Side-chain changes in a minibinder against a PadR family regulator

Target sequence: MQRPHERLKRKIEKENLWLFILSVLERNNNLTGAEIKQRLLEDFSLRIGTVTSYKVLYLLERGGYVKKERNKKTYSITIEGKKELKRGTSLLGEYNRILKHRIKVKRT

Starting binder sequence: MSAHYRRVLTTLINRADALEKRAKLHSDEFEDQVEKVRKAIERLKAALGDPGMTEKEGNDSISDTAMEVVKAQYDFDQQFGAGDDPPDID

In silico complex, binder last:
Amino acid sequence: MQRPHERLKRKIEKENLWLFILSVLERNNNLTGAEIKQRLLEDFSLRIGTVTSYKVLYLLERGGYVKKERNKKTYSITIEGKKELKRGTSLLGEYNRILKHRIKVKRT
Amino acid sequence: MSAHYRRVLTTLINRADALEKRAKLHSDEFEDQVEKVRKAIERLKAALGDPGMTEKEGNDSISDTAMEVVKAQYDFDQQFGAGDDPPDID
């Protein structure tokens, strides 16, 4: 029996893992995939599978949002990755504001 | 072999199985790529079964093999559209 807001949380996390990975890398660069997975658990209580995390990292790398370091096992956020993170968090803030205004309109 | 390693290995095997089935339905040109994935999985299985393996060596082997699988999936999806992945059981 899952409440609607709990379901929202899971869908955001499952379909937007890139937000959380970029947030981890903005705070701590040069992390391995295993270290990123550990940080997701520590910072967000987010448990993800190992293969899932490498898939998202690959897609982020292909998009230019992370860079795999020359020594091959660490990831860093790029300038474009920082911009994309900011766009994503700004978008979430915008929806928060929109939904609060509609609550007031519906009172009438 | 630890439960974590077994789950990661099983996930990669299941994803390779799914990729092979899609390749057979759509294009012979991906058979070489599926073979490369299968060889990478066999190397991972051997590494994870080695009692002398360190955690770093295990993580490195997992990273390399996962990237082979993910790259093959990406290439196939670009040409034929994304399919459903078997679950990540880790």

The target was a PadR family transcriptional regulator from a Candidatus Aenigmatarchaeota archaeon. Its site centered on a helix running through Thr50, Val51, Tyr54, Lys55, Tyr58 and Arg62, flanked by a loop and by strands bearing Lys68, Lys73 and Tyr75. The 90-residue binder met it with two helices and an acidic tail.

All structures and binding outcomes were computed, and none was measured. Each step changed the parent sequence, meaning the best design so far. Residues belong to the binder unless identified as the target's.

1. Threonine 11 to serine and serine 63 to glutamate were introduced together. Thr11 had rested on target Val51, and Ser63 on target Tyr54. Predicted binding was better than that of the starting design, and both changes were kept. Ser11 only grazed Val51, while Glu63 added a salt bridge to target Lys68, a hydrogen bond to target Tyr75 and packing against target Lys73. An acid plausibly suited this basic patch, although neither change was tested alone.

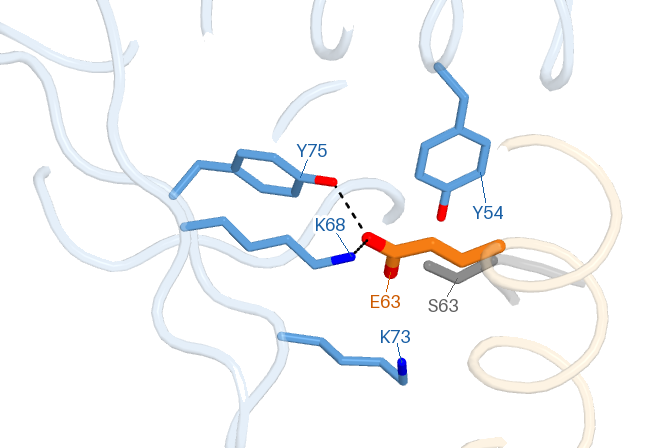
Serine 63 to glutamate, with the old side chain in gray, the new one in orange, and target Tyr54, Lys68, Lys73 and Tyr75 in blue. Each close-up shows one of several predicted models, with close polar atoms joined by dashes; the text follows the consensus of the predictions, so the two can differ.

2. Valine 8 to tryptophan enlarged a first-helix residue that lay against target Thr50. The change shifted predicted binding sharply for the worse. Trp8 hydrogen-bonded to Thr50, but the tail's Asp90 stopped packing there and Glu63 stopped packing on target Tyr75, suggesting that the ring disturbed the fit.

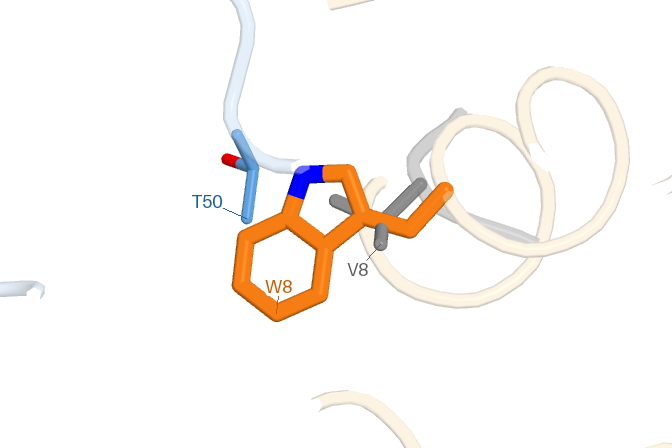
Valine 8 to tryptophan beside target Thr50.

3. Isoleucine 62 to tryptophan altered a second-helix residue that only brushed target Thr50 and Tyr54. The variant was predicted to bind much more loosely. Trp62 packed against both, but Glu63 lost target Tyr75 and Asp60 lost target Lys73. The extra bulk may have pushed the helix away from the strands.

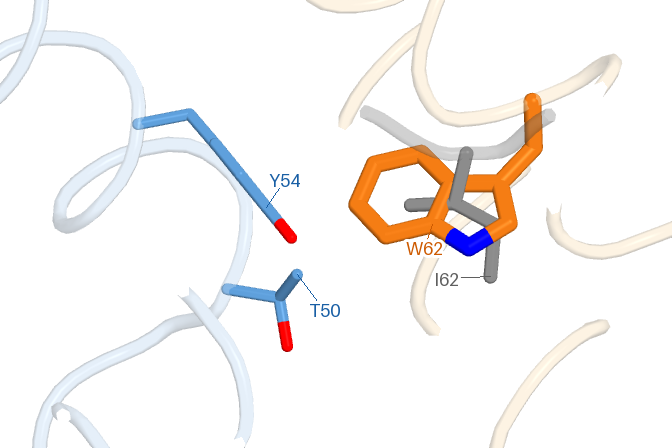
Isoleucine 62 to tryptophan beside target Thr50 and Tyr54.

4. Aspartate 88 to glutamine replaced a tail residue that hydrogen-bonded to the target backbone at Thr50, Val51 and Thr52, and to the Thr52 side chain. In silico, affinity declined. Gln88 still bonded to Thr52 but traded those backbone bonds for one to target Gly49. A short carboxylate probably fitted better, since the start of a helix exposes backbone NH groups.

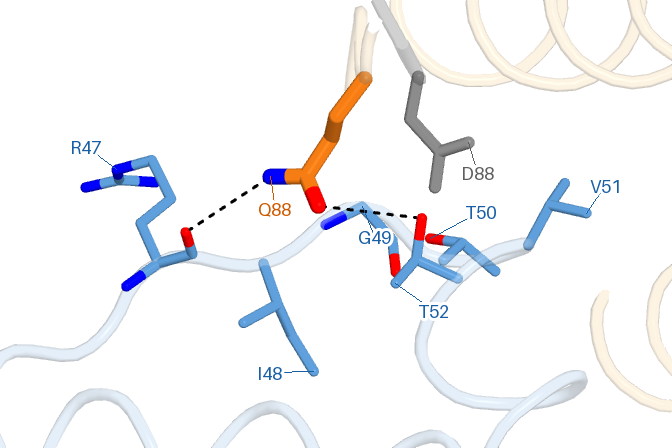
Aspartate 88 to glutamine beside target residues Arg47 through Thr52.

5. Arginine 15 to tryptophan changed a first-helix residue that touched target Val51 and held its positive charge near target Lys55. The variant was computed to bind better and became the parent sequence. Trp15 covered target Val51, Thr52 and Lys55, and Gln73 gained a hydrogen bond to that lysine. Relief of repulsion and broader packing probably both contributed.

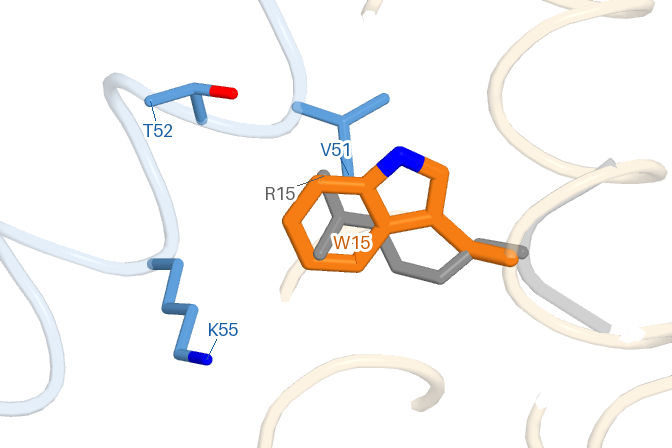
Arginine 15 to tryptophan beside target Val51, Thr52 and Lys55.

6. Arginine 38 to glycine removed a first-helix side chain with no stable target contact. Modelled binding shifted strongly in the unfavorable direction. Gly38 made no contact either, but Asp60 lost target Lys73 and Gln73 lost target Lys55. Glycine may have destabilized the helix and loosened the binding face indirectly.

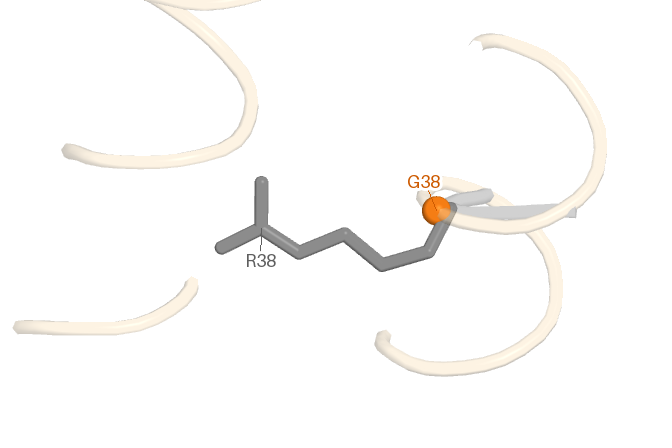
Arginine 38 to glycine, with no target residue near enough to draw.

7. Glutamate 63 to aspartate shortened the acid that engaged target Tyr54, Lys68, Lys73 and Tyr75. The variant was expected to bind about as tightly as the parent sequence, which was retained. Asp63 preserved the salt bridge and hydrogen bond, while Met67 took over the packing on Tyr75. Either length apparently served.

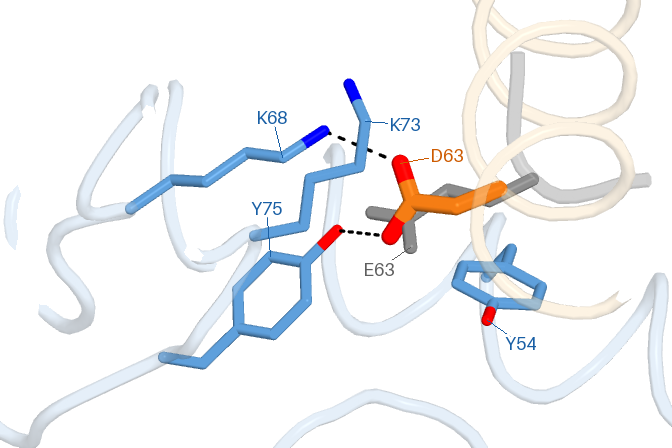
Glutamate 63 to aspartate beside target Tyr54, Lys68, Lys73 and Tyr75.

8. Lysine 71 to asparagine shortened a second-helix side chain that lay on target Tyr58. Computed affinity fell steeply. The binder adopted a different pose, with Asn71 only skimming target Lys68. The long lysine chain may have helped seat the helix on the tyrosine ring.

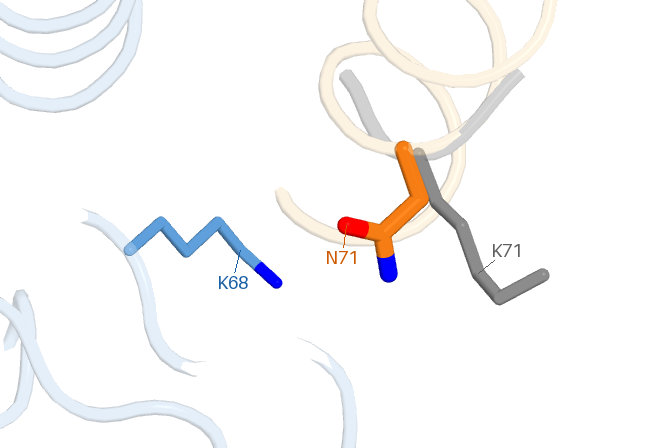
Lysine 71 to asparagine near target Lys68, with the previous binder superimposed on the new pose.

9. Serine 61 to leucine changed a second-helix position without lasting target contact. The prediction was better than for the parent sequence, and the change was carried forward. Leu61 also stayed clear of the target, so contacts did not explain the gain. Leucine's preference for helices may have steadied the binder.

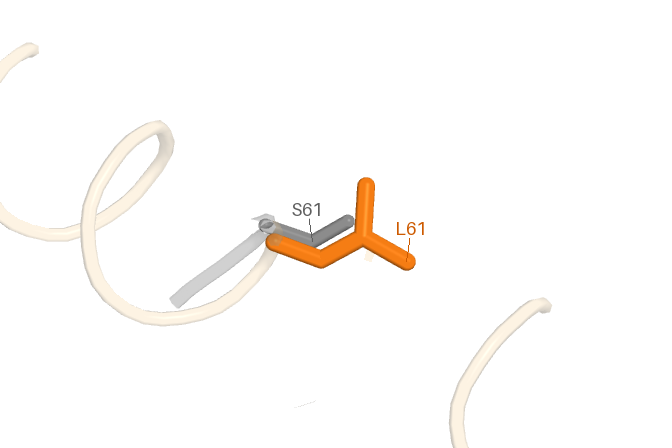
Serine 61 to leucine, with no target residue within drawing range.

10. Glutamate 63 to phenylalanine was combined with aspartate 85 to asparagine. These acids had formed salt bridges with target Lys68 and Lys55, respectively. The pair moved predicted binding far in the unfavorable direction. Phe63 packed on target Tyr54, Lys73 and Tyr75, and Asn85 hydrogen-bonded to Lys55. The lost salt bridges were a likely cause, but their shares could not be separated.

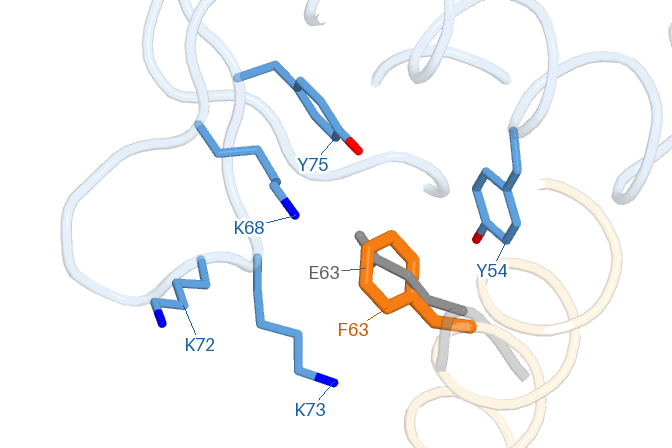
Glutamate 63 to phenylalanine beside target Tyr54, Lys68, Lys72, Lys73 and Tyr75.

11. Glutamate 63 to aspartate was tried again, now with Leu61 present and Glu63 still bonded to target Lys68 and Tyr75. The variant was modelled to bind much like the parent sequence, and glutamate stayed. Asp63 maintained both bonds, again suggesting that the carboxylate mattered more than its reach.

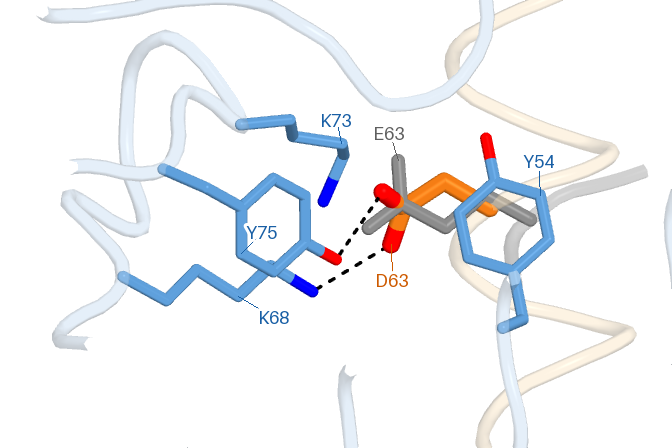
Glutamate 63 to aspartate in the Leu61 binder, beside target Tyr54, Lys68, Lys73 and Tyr75.

12. Arginine 7 to lysine accompanied aspartate 85 to threonine. Arg7 had sat near the like-charged target Arg47, and Asp85 had paired with target Lys55. In silico, affinity dropped markedly. Lys7 made no stable contact, and Thr85 offered Lys55 only a hydrogen bond. As in step 10, the missing salt bridge was a plausible cause but was not isolated.

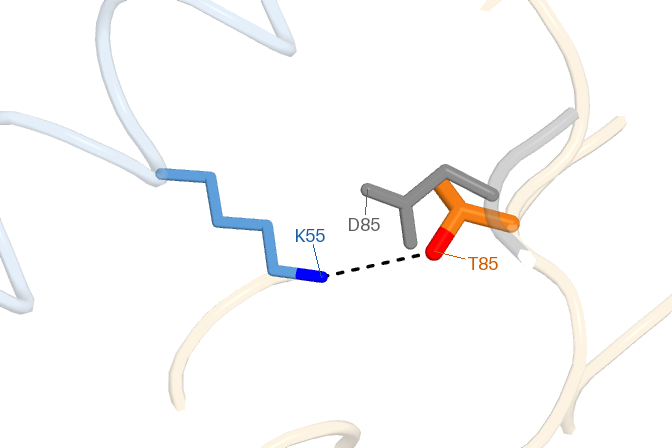
Aspartate 85 to threonine beside target Lys55.

13. Serine 11 to alanine was paired with tyrosine 74 to valine. Ser11 had grazed target Val51, whereas Tyr74 had packed against target Tyr58, Leu59 and Arg62 and hydrogen-bonded to the arginine. The prediction was far worse, and the binder could not be placed reliably. Loss of the well-connected tyrosine seemed the likelier cause, though the changes were not separated.

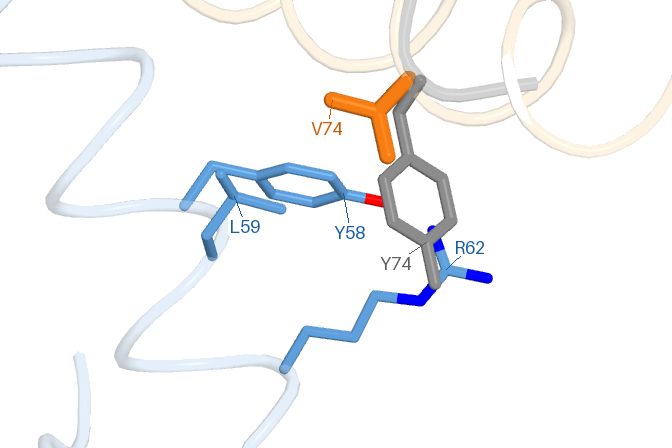
Tyrosine 74 to valine with target Tyr58, Leu59 and Arg62.

14. Serine 11 to tyrosine put a ring where the binder made only light contact with target Val51. The change was strongly unfavorable for computed binding. Tyr11 packed on Val51, but Gln73 lost its bond to target Lys55. As at positions 8 and 62, the space may have been too tight.

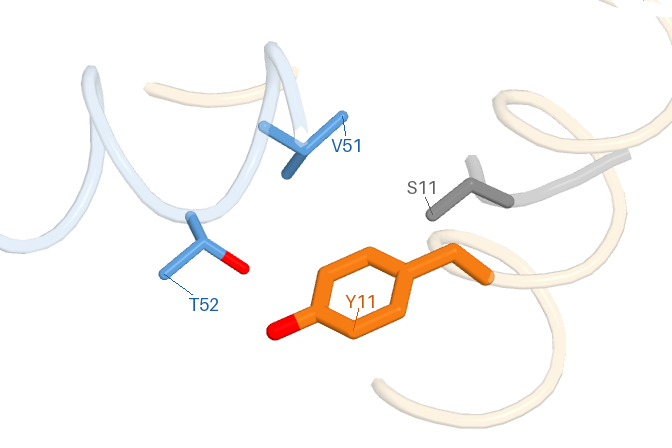
Serine 11 to tyrosine beside target Val51 and Thr52.

15. Aspartate 64 to lysine reversed the charge of a second-helix residue salt-bridged to target Lys73. The variant was predicted to bind far less tightly. Lys64 found no stable partner, Asp60 also left Lys73, and Gln73 lost target Lys55. The basic strands probably repelled the new charge.

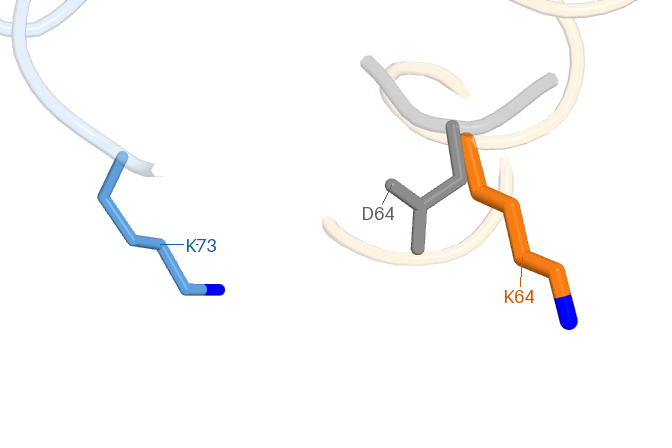
Aspartate 64 to lysine near target Lys73.

16. Aspartate 88 to histidine replaced the acid bonded to the start of the target helix, from Thr50 to Thr52. Modelled affinity declined severely. His88 held no lasting contact, and target Lys55 lost its bond to Gln73 and its packing with Asp85. Together with step 4, this suggested that aspartate anchored the tail.

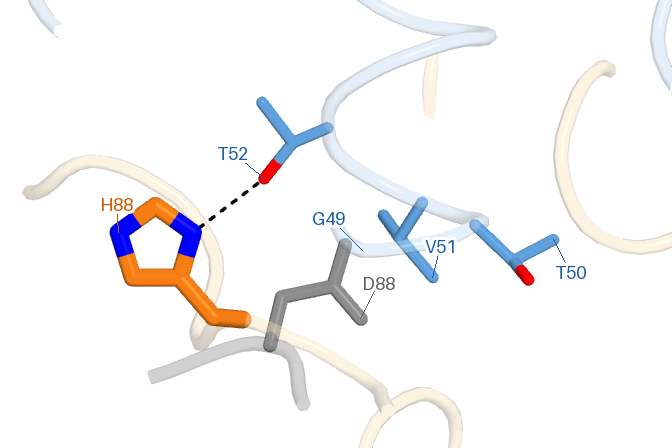
Aspartate 88 to histidine near target Gly49, Thr50, Val51 and Thr52.

17. Valine 70 to isoleucine enlarged a second-helix residue lying against target Lys55 and Tyr58. Against the parent sequence, predicted binding was far worse. Ile70 also reached target Tyr54, but Gln73 lost its bond to Lys55, Asp85 stopped packing there, and Asp88 lost the target Thr50 backbone. In this sequence, the added methyl group may have displaced neighboring contacts.

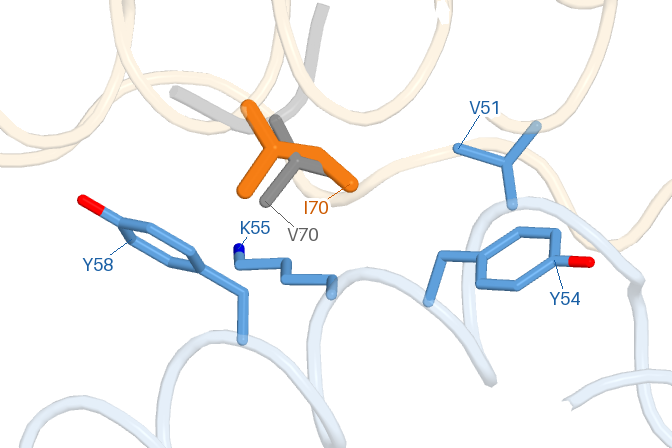
Valine 70 to isoleucine beside target Val51, Tyr54, Lys55 and Tyr58.

18. Asparagine 59 to leucine was combined with valine 70 to isoleucine. Asn59 had skimmed target Ala34 and Tyr54, and Val70 had rested on target Lys55 and Tyr58. The pair left predicted binding about where it was and was not adopted. Ile70 also reached target Val51 and Tyr54, without the losses seen in step 17. Leu59 apparently offset the isoleucine, although its own faint contacts did not show how.

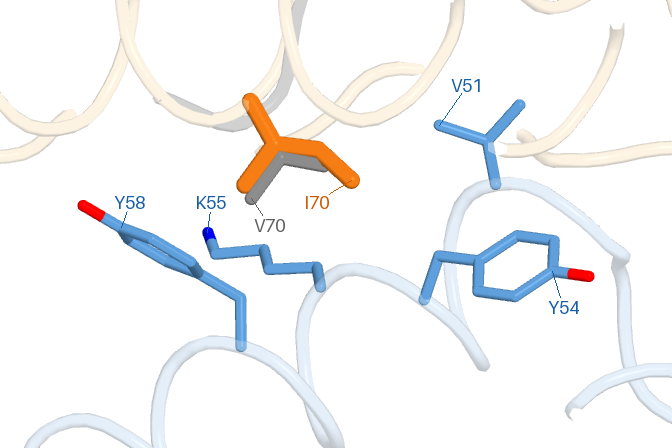
Valine 70 to isoleucine in the Leu59 variant, beside target Val51, Tyr54, Lys55 and Tyr58.

19. Tryptophan 15 to threonine removed the ring that lay across target Val51 and Lys55. The variant was expected to bind more loosely. Thr15 reached only Val51. Since threonine is also uncharged, the benefit in step 5 probably involved the ring's packing as well as charge removal.

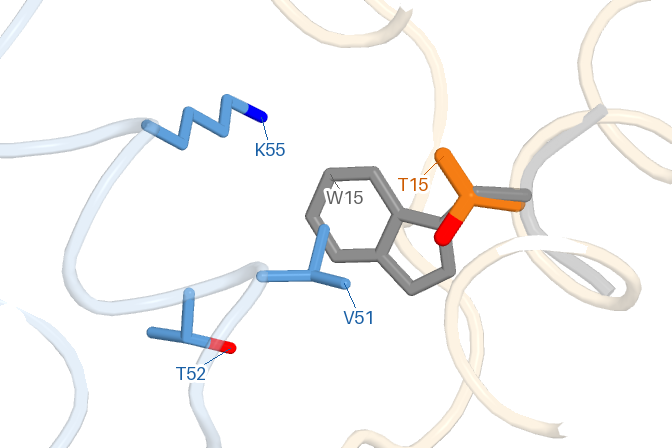
Tryptophan 15 to threonine beside target Val51, Thr52 and Lys55.

The best design overall came from step 9 and carried Ser11, Trp15, Leu61 and Glu63. It had a confidently modelled interface and was predicted to bind far better than the starting design.

Final binder sequence: MSAHYRRVLTSLINWADALEKRAKLHSDEFEDQVEKVRKAIERLKAALGDPGMTEKEGNDLIEDTAMEVVKAQYDFDQQFGAGDDPPDID

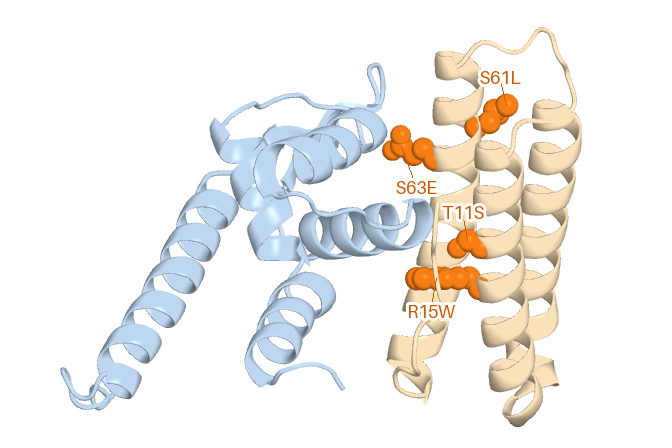
The final complex, with the target in pale blue, the binder in pale orange, and side chains that differ from the start as orange spheres.

For this lysine-rich site, the predictions favored well-placed acids: glutamate or aspartate at binder position 63 for target Lys68 and Tyr75, Asp64 for target Lys73, and Asp88 at the start of the target helix. They also favored Trp15 over target Val51 and Lys55, Lys71 along target Tyr58, and valine at 70, where isoleucine was tolerated only alongside Leu59. Asp85 against target Lys55 and Tyr74 against target Tyr58, Leu59 and Arg62 appeared worth keeping, on the weaker evidence of paired changes. Away from the interface, leucine was preferred to serine at 61. The predictions disfavored large rings at 8, 11 and 62, a positive charge at 64, neutral replacements at 88, and glycine at 38.